# Shaping a minibinder against a bacterial GAF domain protein

Our target is a GAF domain-containing protein from Gammaproteobacteria, possibly just one domain of it. The site spans strands, loops and helices, with exposed hydrophobic side chains among polar ones.

Target sequence: MSENIAAIYKKLHDEMQNKVAIKLFTIMVLDPIEVTAKRAFTSHPTEYPTSGSKPTLVNRWSAQVIDNKTTFIANTTEEFADVFGDWKLINQLGCSSAVNIPVLKNGIVIGTVNVLDIENYFTKERVELLEAIVQEHTPELQQAFSNSLVSN

Our starting binder, 70 residues in three helices: SIDEIIIAIFRAINQMIALFQAFAQDDKFKNEDGEVDYDAVMEAMENTPEYKRLYQRYIRLIEALKKAKE

Computed backbone of the complex, before any changes:
Amino acid sequence: MSENIAAIYKKLHDEMQNKVAIKLFTIMVLDPIEVTAKRAFTSHPTEYPTSGSKPTLVNRWSAQVIDNKTTFIANTTEEFADVFGDWKLINQLGCSSAVNIPVLKNGIVIGTVNVLDIENYFTKERVELLEAIVQEHTPELQQAFSNSLVSN
Amino acid sequence: SIDEIIIAIFRAINQMIALFQAFAQDDKFKNEDGEVDYDAVMEAMENTPEYKRLYQRYIRLIEALKKAKE
Repeated sequence: MSENIAAIYKKLHDEMQNKVAIKLFTIMVLDPIEVTAKRAFTSHPTEYPTSGSKPTLVNRWSAQVIDNKTTFIANTTEEFADVFGDWKLINQLGCSSAVNIPVLKNGIVIGTVNVLDIENYFTKERVELLEAIVQEHTPELQQAFSNSLVSN
Repeated sequence: SIDEIIIAIFRAINQMIALFQAFAQDDKFKNEDGEVDYDAVMEAMENTPEYKRLYQRYIRLIEALKKAKE
């Protein structure tokens, strides 16, 4: 992975940590060729390695985040357990809330910025702040995501 | 360009996902608990002209991408 791509992801993670402390942070890049989501960055490489990928699933989560381009917010395990098969590992890491913020290019979701923390952590104010941070970094994220797909 | 081809591939995949989700809304594919029979949805969707057009476009775009990267 290019040093520039890694620096883009680290810069986003550092800014989010400075403004909203977050227990678990990942970036997923959608790969439309293999029809998978690939983890491009992780704060917890043992539990959530960047070598991992997931098949693209068709469910209420993808309808909201990918089709409707809308941030997913779940503030209890019950709210995400039906769409996150890894909910037990999430709980083991001390997390019971999750936010998935879509990153768009040309009106299409090309990846997500994902943040997780304790139950009820993601208030409306925190989510709006995180969305604003993602929006500020979107041009760099678009470049990083596109470059990772081109180099394949 | 390669970037334009990748965006077109995304658009084709998203259109197929949206078509799948539209089919999955029909109660005839749901059991008494409201659970969707995804195999039945996929079979019904695969037989439509719209899915066949999207799938063929997707395949041609994958081929175009491979050729552009050579």

Binder helix 1 runs from the target's K105 and L149, past P32, to V58 and D67, while helix 3 rests against the target's I33. Nothing here is measured in a lab: the structures are computed, and so is every outcome. Each variant changes the binder and is compared with the current lead, the best design so far.

## F10W

Let's begin in helix 1, swapping F10 for tryptophan. The phenylalanine sits among the target's L30, P32, I108, I110 and L149.

Computed binding goes down, and we keep the starting design. The variant has no reliable placement, so we can only infer that the larger ring fits poorly in this version of the binder.

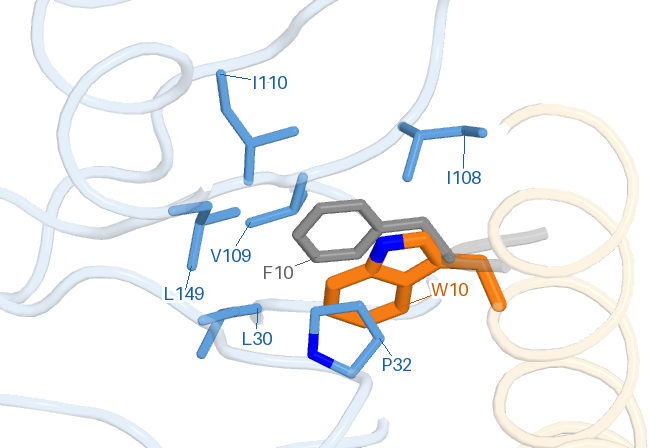
F10W near the target's L30, P32, I110 and L149, with the old side chain gray, the new one orange and target residues blue. Only one of the repeated predictions is pictured each time, with dashes for its possible hydrogen bonds; a bond that most other predictions lack is treated as absent in the text.

## F10L and L65I

Now F10, in that same hydrophobic pocket, becomes leucine, and L65, which touches the target's I33 from helix 3, becomes isoleucine.

The pair is predicted to bind more weakly and is dropped. Its position on the target is uncertain. Leucine may underfill the pocket, though L65I could also contribute.

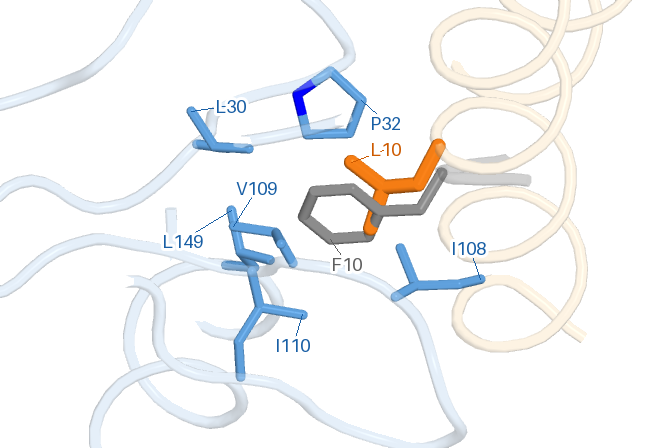
F10L near the target's L30, P32, I108 and I110.

## I7A and R11Q

In helix 1, I7 leans on the target's K105 and R11 on its I108. We shorten both.

This variant comes out behind in the prediction, so the lead stands. No dependable complex emerges. Arginine and lysine have long hydrocarbon stems, and these changes plausibly give up the packing that such stems offer.

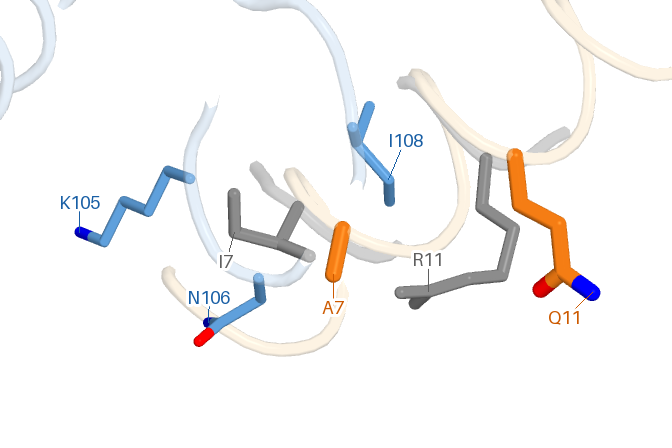
I7A and R11Q beside the target's K105, N106 and I108.

## Q21H and Y58H

Next come two histidines. Q21 in helix 1 touches the target's V58 and hydrogen-bonds to its D67. The binder's Y58, in helix 3, hydrogen-bonds to the target backbone at P32 and I33.

Computed binding goes up, and this becomes the current lead. H21 lies against the target's A63, H58 retains the P32 bond, and binder I13 now reaches P32 and V35. The compact polar rings may let the helices settle better, but we cannot credit either alone.

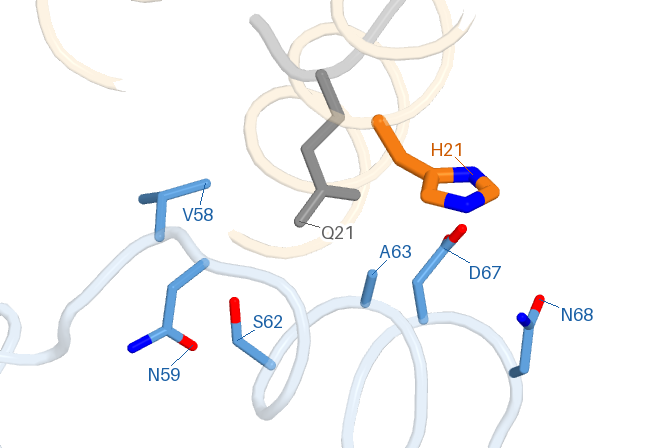
Q21H near the target's V58, S62, A63 and D67.

## D3S, H21M and Y38W

Here we change D3, which forms a salt bridge with the target's K105; H21, against its A63; and Y38, which meets its N59 from helix 2.

The variant is predicted to bind far worse and is set aside. It cannot be placed reliably. Losing a charge pair, losing a polar ring or adding bulk could each be responsible.

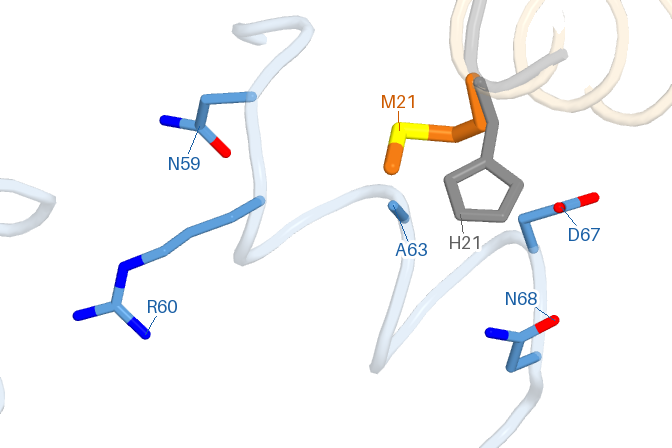
H21M near the target's N59, A63 and D67, with the variant laid onto the earlier design's pose.

## Y38M

Now Y38 alone, still against the target's N59, becomes methionine.

Computed binding is essentially unchanged, and the lead keeps its tyrosine. M38 only grazes the target's V58 and N59, which suggests that the ring contributes little here.

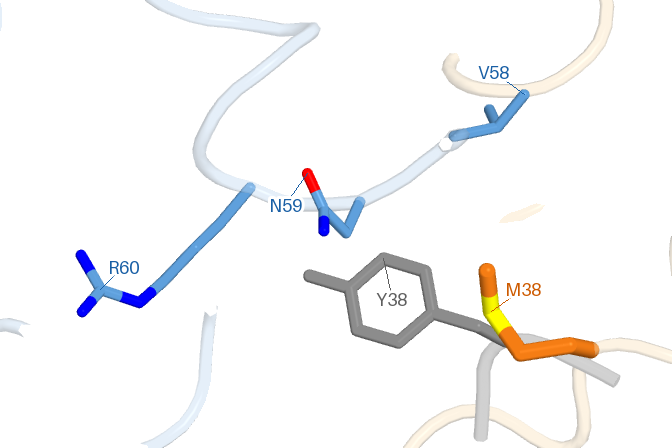
Y38M beside the target's V58, N59 and R60.

## I6V and N14S

We trim two helix 1 residues: I6, which contacts the target's L149, and N14, which just brushes its I66, I108 and V109.

The prediction puts this variant behind, and we discard it. The binding arrangement is unresolved, although shorter side chains may simply fall short of the surface.

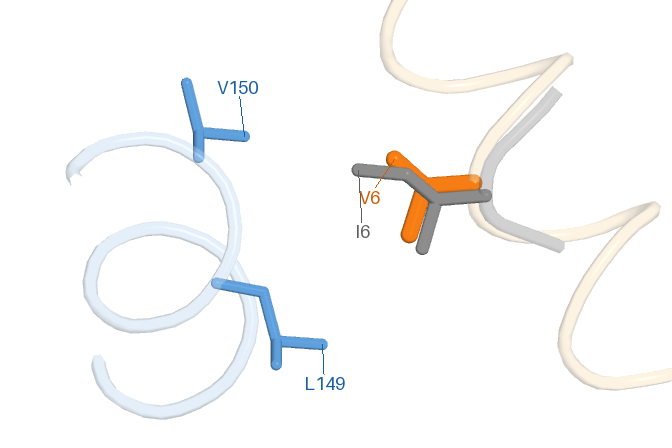
I6V near the target's L149 and V150.

## I13Q

I13 in helix 1 rests on the target's P32 and V35. We make it a polar glutamine.

Predicted binding holds about level, so the lead stays. Q13 keeps the V35 contact. Elsewhere, binder I9 reaches the target's I33, I17 reaches V58, and H21 hydrogen-bonds to D67, perhaps offsetting the lost P32 contact.

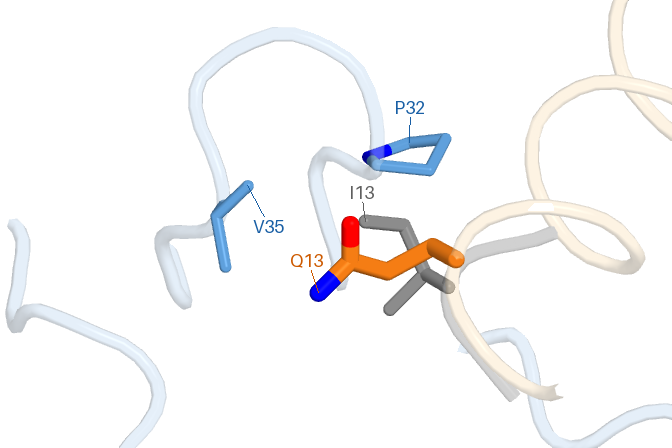
I13Q beside the target's P32 and V35.

## I7L, I13Q and I17L

We repeat I13Q, by the target's P32 and V35, with two leucines in helix 1. They replace I7, against the target's K105, and I17, which only skims its I66.

This combination is predicted to bind more tightly, and all three changes go forward. L7 still meets K105 and Q13 meets V35, while L17 nestles against the target's V58, I66 and D67. Since I13Q alone was neutral, the leucines are likelier contributors. Leucine branches farther from the backbone and favors helices, which may improve both reach and stability.

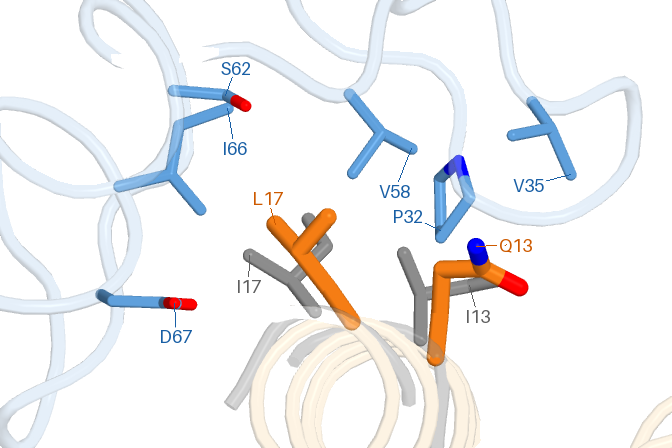
I17L and I13Q near the target's P32, V35, V58, I66 and D67.

## L7V, R11Q and K69Y

L7 and R11 contact the target's K105 and I108, respectively. K69, at the end of helix 3, touches the target's V150 and hydrogen-bonds to its backbone. All three change together.

Computed binding drops sharply, and we keep the lead. There is no trustworthy complex to inspect. This is the second setback combining a shorter residue 7 with R11Q, though K69Y may add to it.

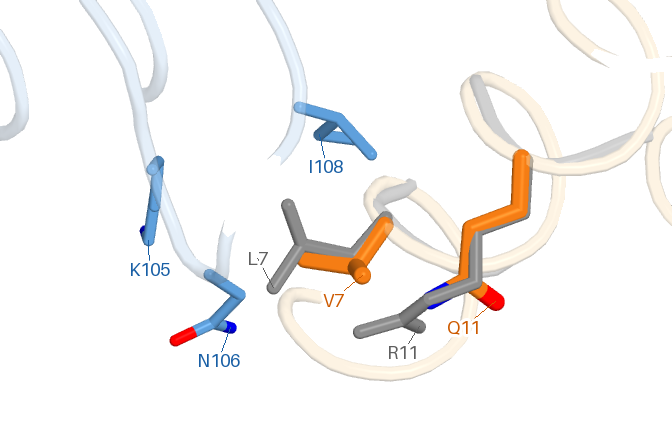
L7V and R11Q beside the target's K105, N106 and I108.

## F10W on the current lead

We return to tryptophan at position 10. F10 still sits among the target's L30, P32, I108, I110 and L149.

This time the variant comes out ahead in the prediction and takes the lead. W10 hydrogen-bonds to the target's L30 backbone and contacts P32, I110, F145 and L149. Binder N14 gains contact with I108, while L17 loses D67.

Tryptophan offers a ring NH that phenylalanine lacks. Why did the same change lose earlier? The intervening changes presumably position the helix to accommodate it.

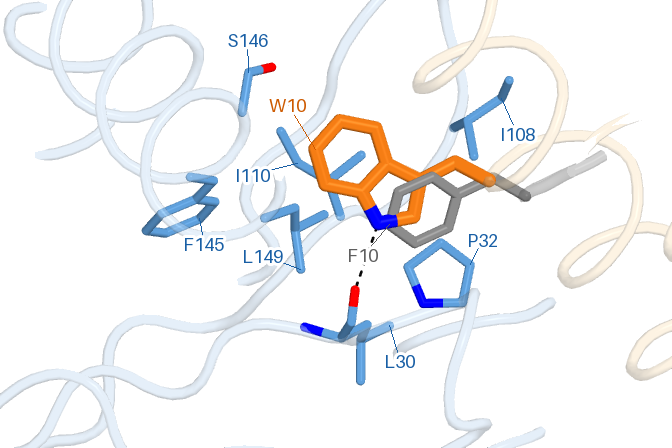
F10W among the target's L30, P32, I110, F145 and L149.

## W10F, Y38Q and K69L

These changes replace W10, bonded to the target's L30; Y38, against its V58 and N59; and K69, hydrogen-bonded to its V150 backbone and N152.

The variant is predicted to bind worse and is not kept. F10 resumes its old contacts, Q38 bonds to the target's V58 backbone, and L69 merely touches V150. Binder N14 also loses I108. The hydrogen bonds surrendered at 10 and 69 probably outweigh the new one.

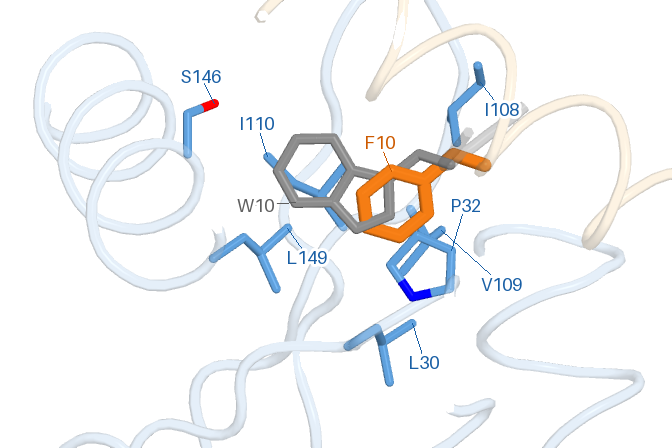
W10F near the target's L30, P32, I108, I110 and L149.

## L65F

In helix 3, L65 lies against the target's I33. We give it an aromatic ring.

Computed binding rises, giving us a new lead. F65 still contacts I33, binder I2 gains the target's V150, and Q13 loses V35. The larger side chain may adjust how the binder sits, though the contacts alone don't settle the reason.

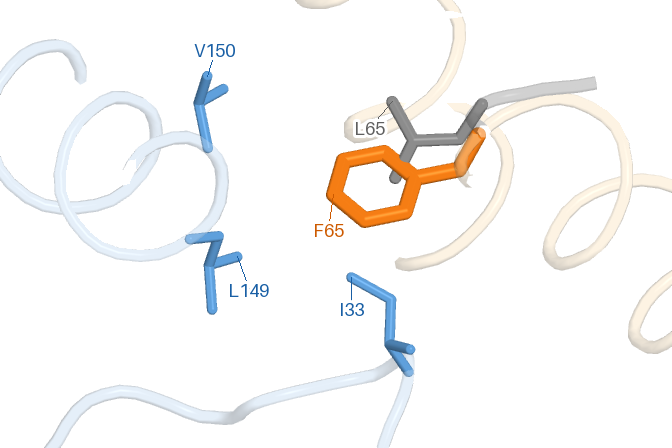
L65F near the target's I33, L149 and V150.

## L7S and L17K

Two leucines turn polar: L7, against the target's K105 and N106, and L17, against its V58 and I66.

Predicted binding is much weaker, so both leucines stay. S7 makes no consistent contact, and K17 forms a salt bridge with the target's D67. Despite some new contacts, binder I2 loses V150, I6 loses L149, and W10 loses its L30 bond. A salt bridge apparently cannot make up for the disrupted packing.

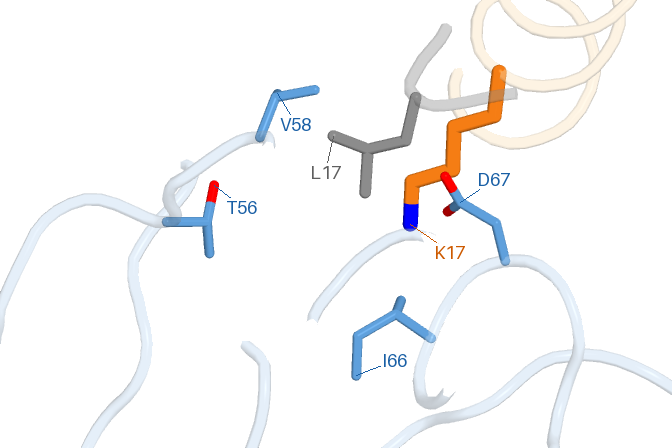
L17K near the target's T56, V58, I66 and D67.

## W10I

W10, bonded to the target's L30 and lying against its P32, I110, F145 and L149, becomes isoleucine.

The variant falls far behind in the prediction and is rejected. Its placement is unreliable, but this single change suggests that hydrophobicity is not enough: isoleucine has neither the broad ring nor the hydrogen-bond donor.

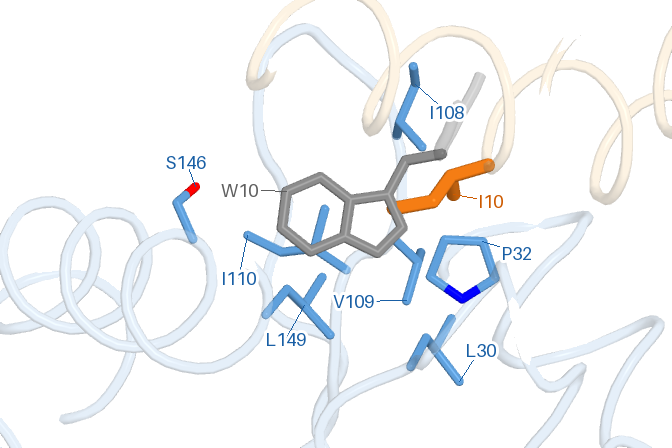
W10I near the target's L30, P32, I110 and L149.

## F20G and Y38N

F20 in helix 1 and Y38 in helix 2 both touch the target's V58, and Y38 also bonds to its backbone. We remove both rings.

The pair is predicted to bind better and becomes the lead. G20 hardly reaches V58, but N38 keeps the backbone bond and contacts the target's L57 and V58. Binder V36 also meets V58, and N14 bonds to the target's V109 backbone. Less bulk may allow a closer approach, though neither change is tested alone.

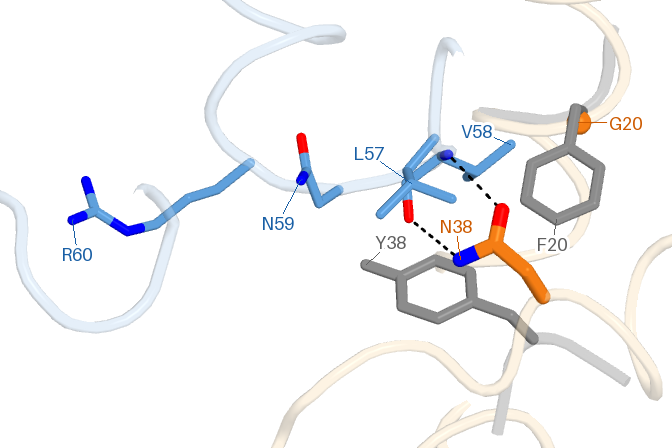
Y38N and F20G around the target's L57, V58 and N59.

## M45A and I62L

M45 in helix 2 has no lasting contact with the target, while I62 in helix 3 touches the target's I33. They become alanine and leucine.

Computed binding goes down, and the lead is unchanged. A45 stays clear of the target and L62 keeps I33. Despite gains elsewhere, binder L17 loses the target's V58, F65 loses V150, and K69 loses its V150 bond. Altered packing within the binder may be shifting its helices.

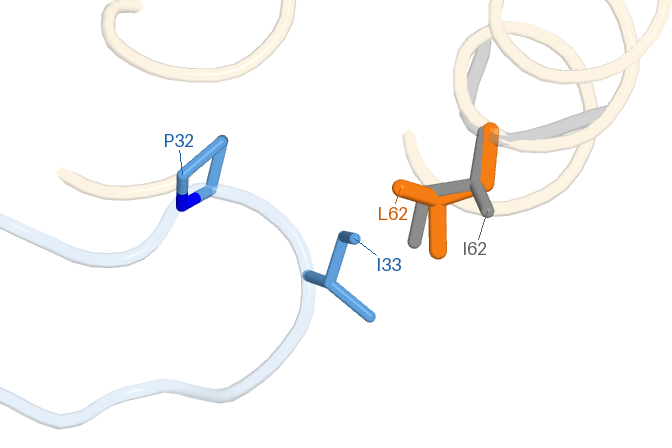
I62L beside the target's P32 and I33.

## I6L and F65L

I6 touches the target's S146 and L149, and F65 now touches its I33 and V150. Both become leucine.

The prediction shows little difference, and we retain the lead. L6 keeps the same partners, while L65 holds only I33. Given the earlier gain from L65F, either I6L compensates or the ring matters less in this background.

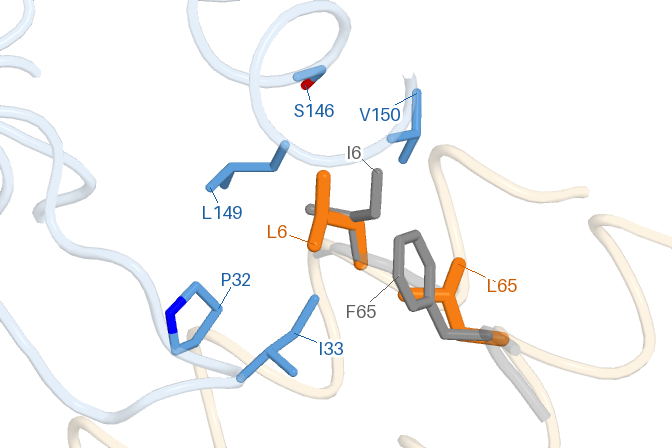
I6L and F65L near the target's I33, S146, L149 and V150.

## The final design

The best design overall is the lead produced by F20G and Y38N: SIDEIILAIWRAQNQMLALGHAFAQDDKFKNEDGEVDNDAVMEAMENTPEYKRLYQRHIRLIEAFKKAKE

It carries I7L, F10W, I13Q, I17L, F20G, Q21H, Y38N, Y58H and L65F. It is predicted to bind far better than the start, with a confidently modelled interface.

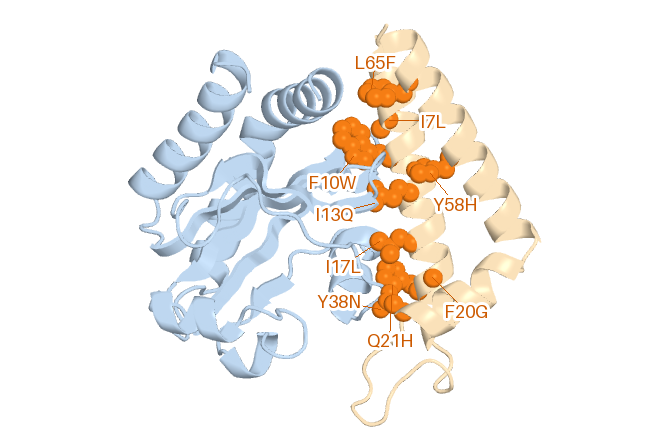
The final complex, with the target pale blue, the binder pale orange and side chains that differ from the start as orange spheres.

## What this target wants

The predictions favor a large aromatic at binder position 10, among the target's P32, I110, F145 and L149. Tryptophan adds a bond to the L30 backbone, but wins only in the later background.

Along the same helix, they favor isoleucine or leucine at 6, leucine at 7 and 17, and arginine at 11. N14 bonds to the target's V109 backbone, and H21 ends up bonded to its S62, A63 and D67. Near the target's V58, small residues at 20 and 38 do well together.

On helix 3, the favored design covers the target's I33 with I62 and F65, and bonds H58 and K69 to the target backbone. Many of these preferences rest on grouped changes, so treat them as provisional.

The predictions argue against an aliphatic residue at 10, shortening the side chains at 7 and 11, and trading hydrophobic packing for a salt bridge at 17. They also suggest revisiting a rejected change once its surroundings have changed.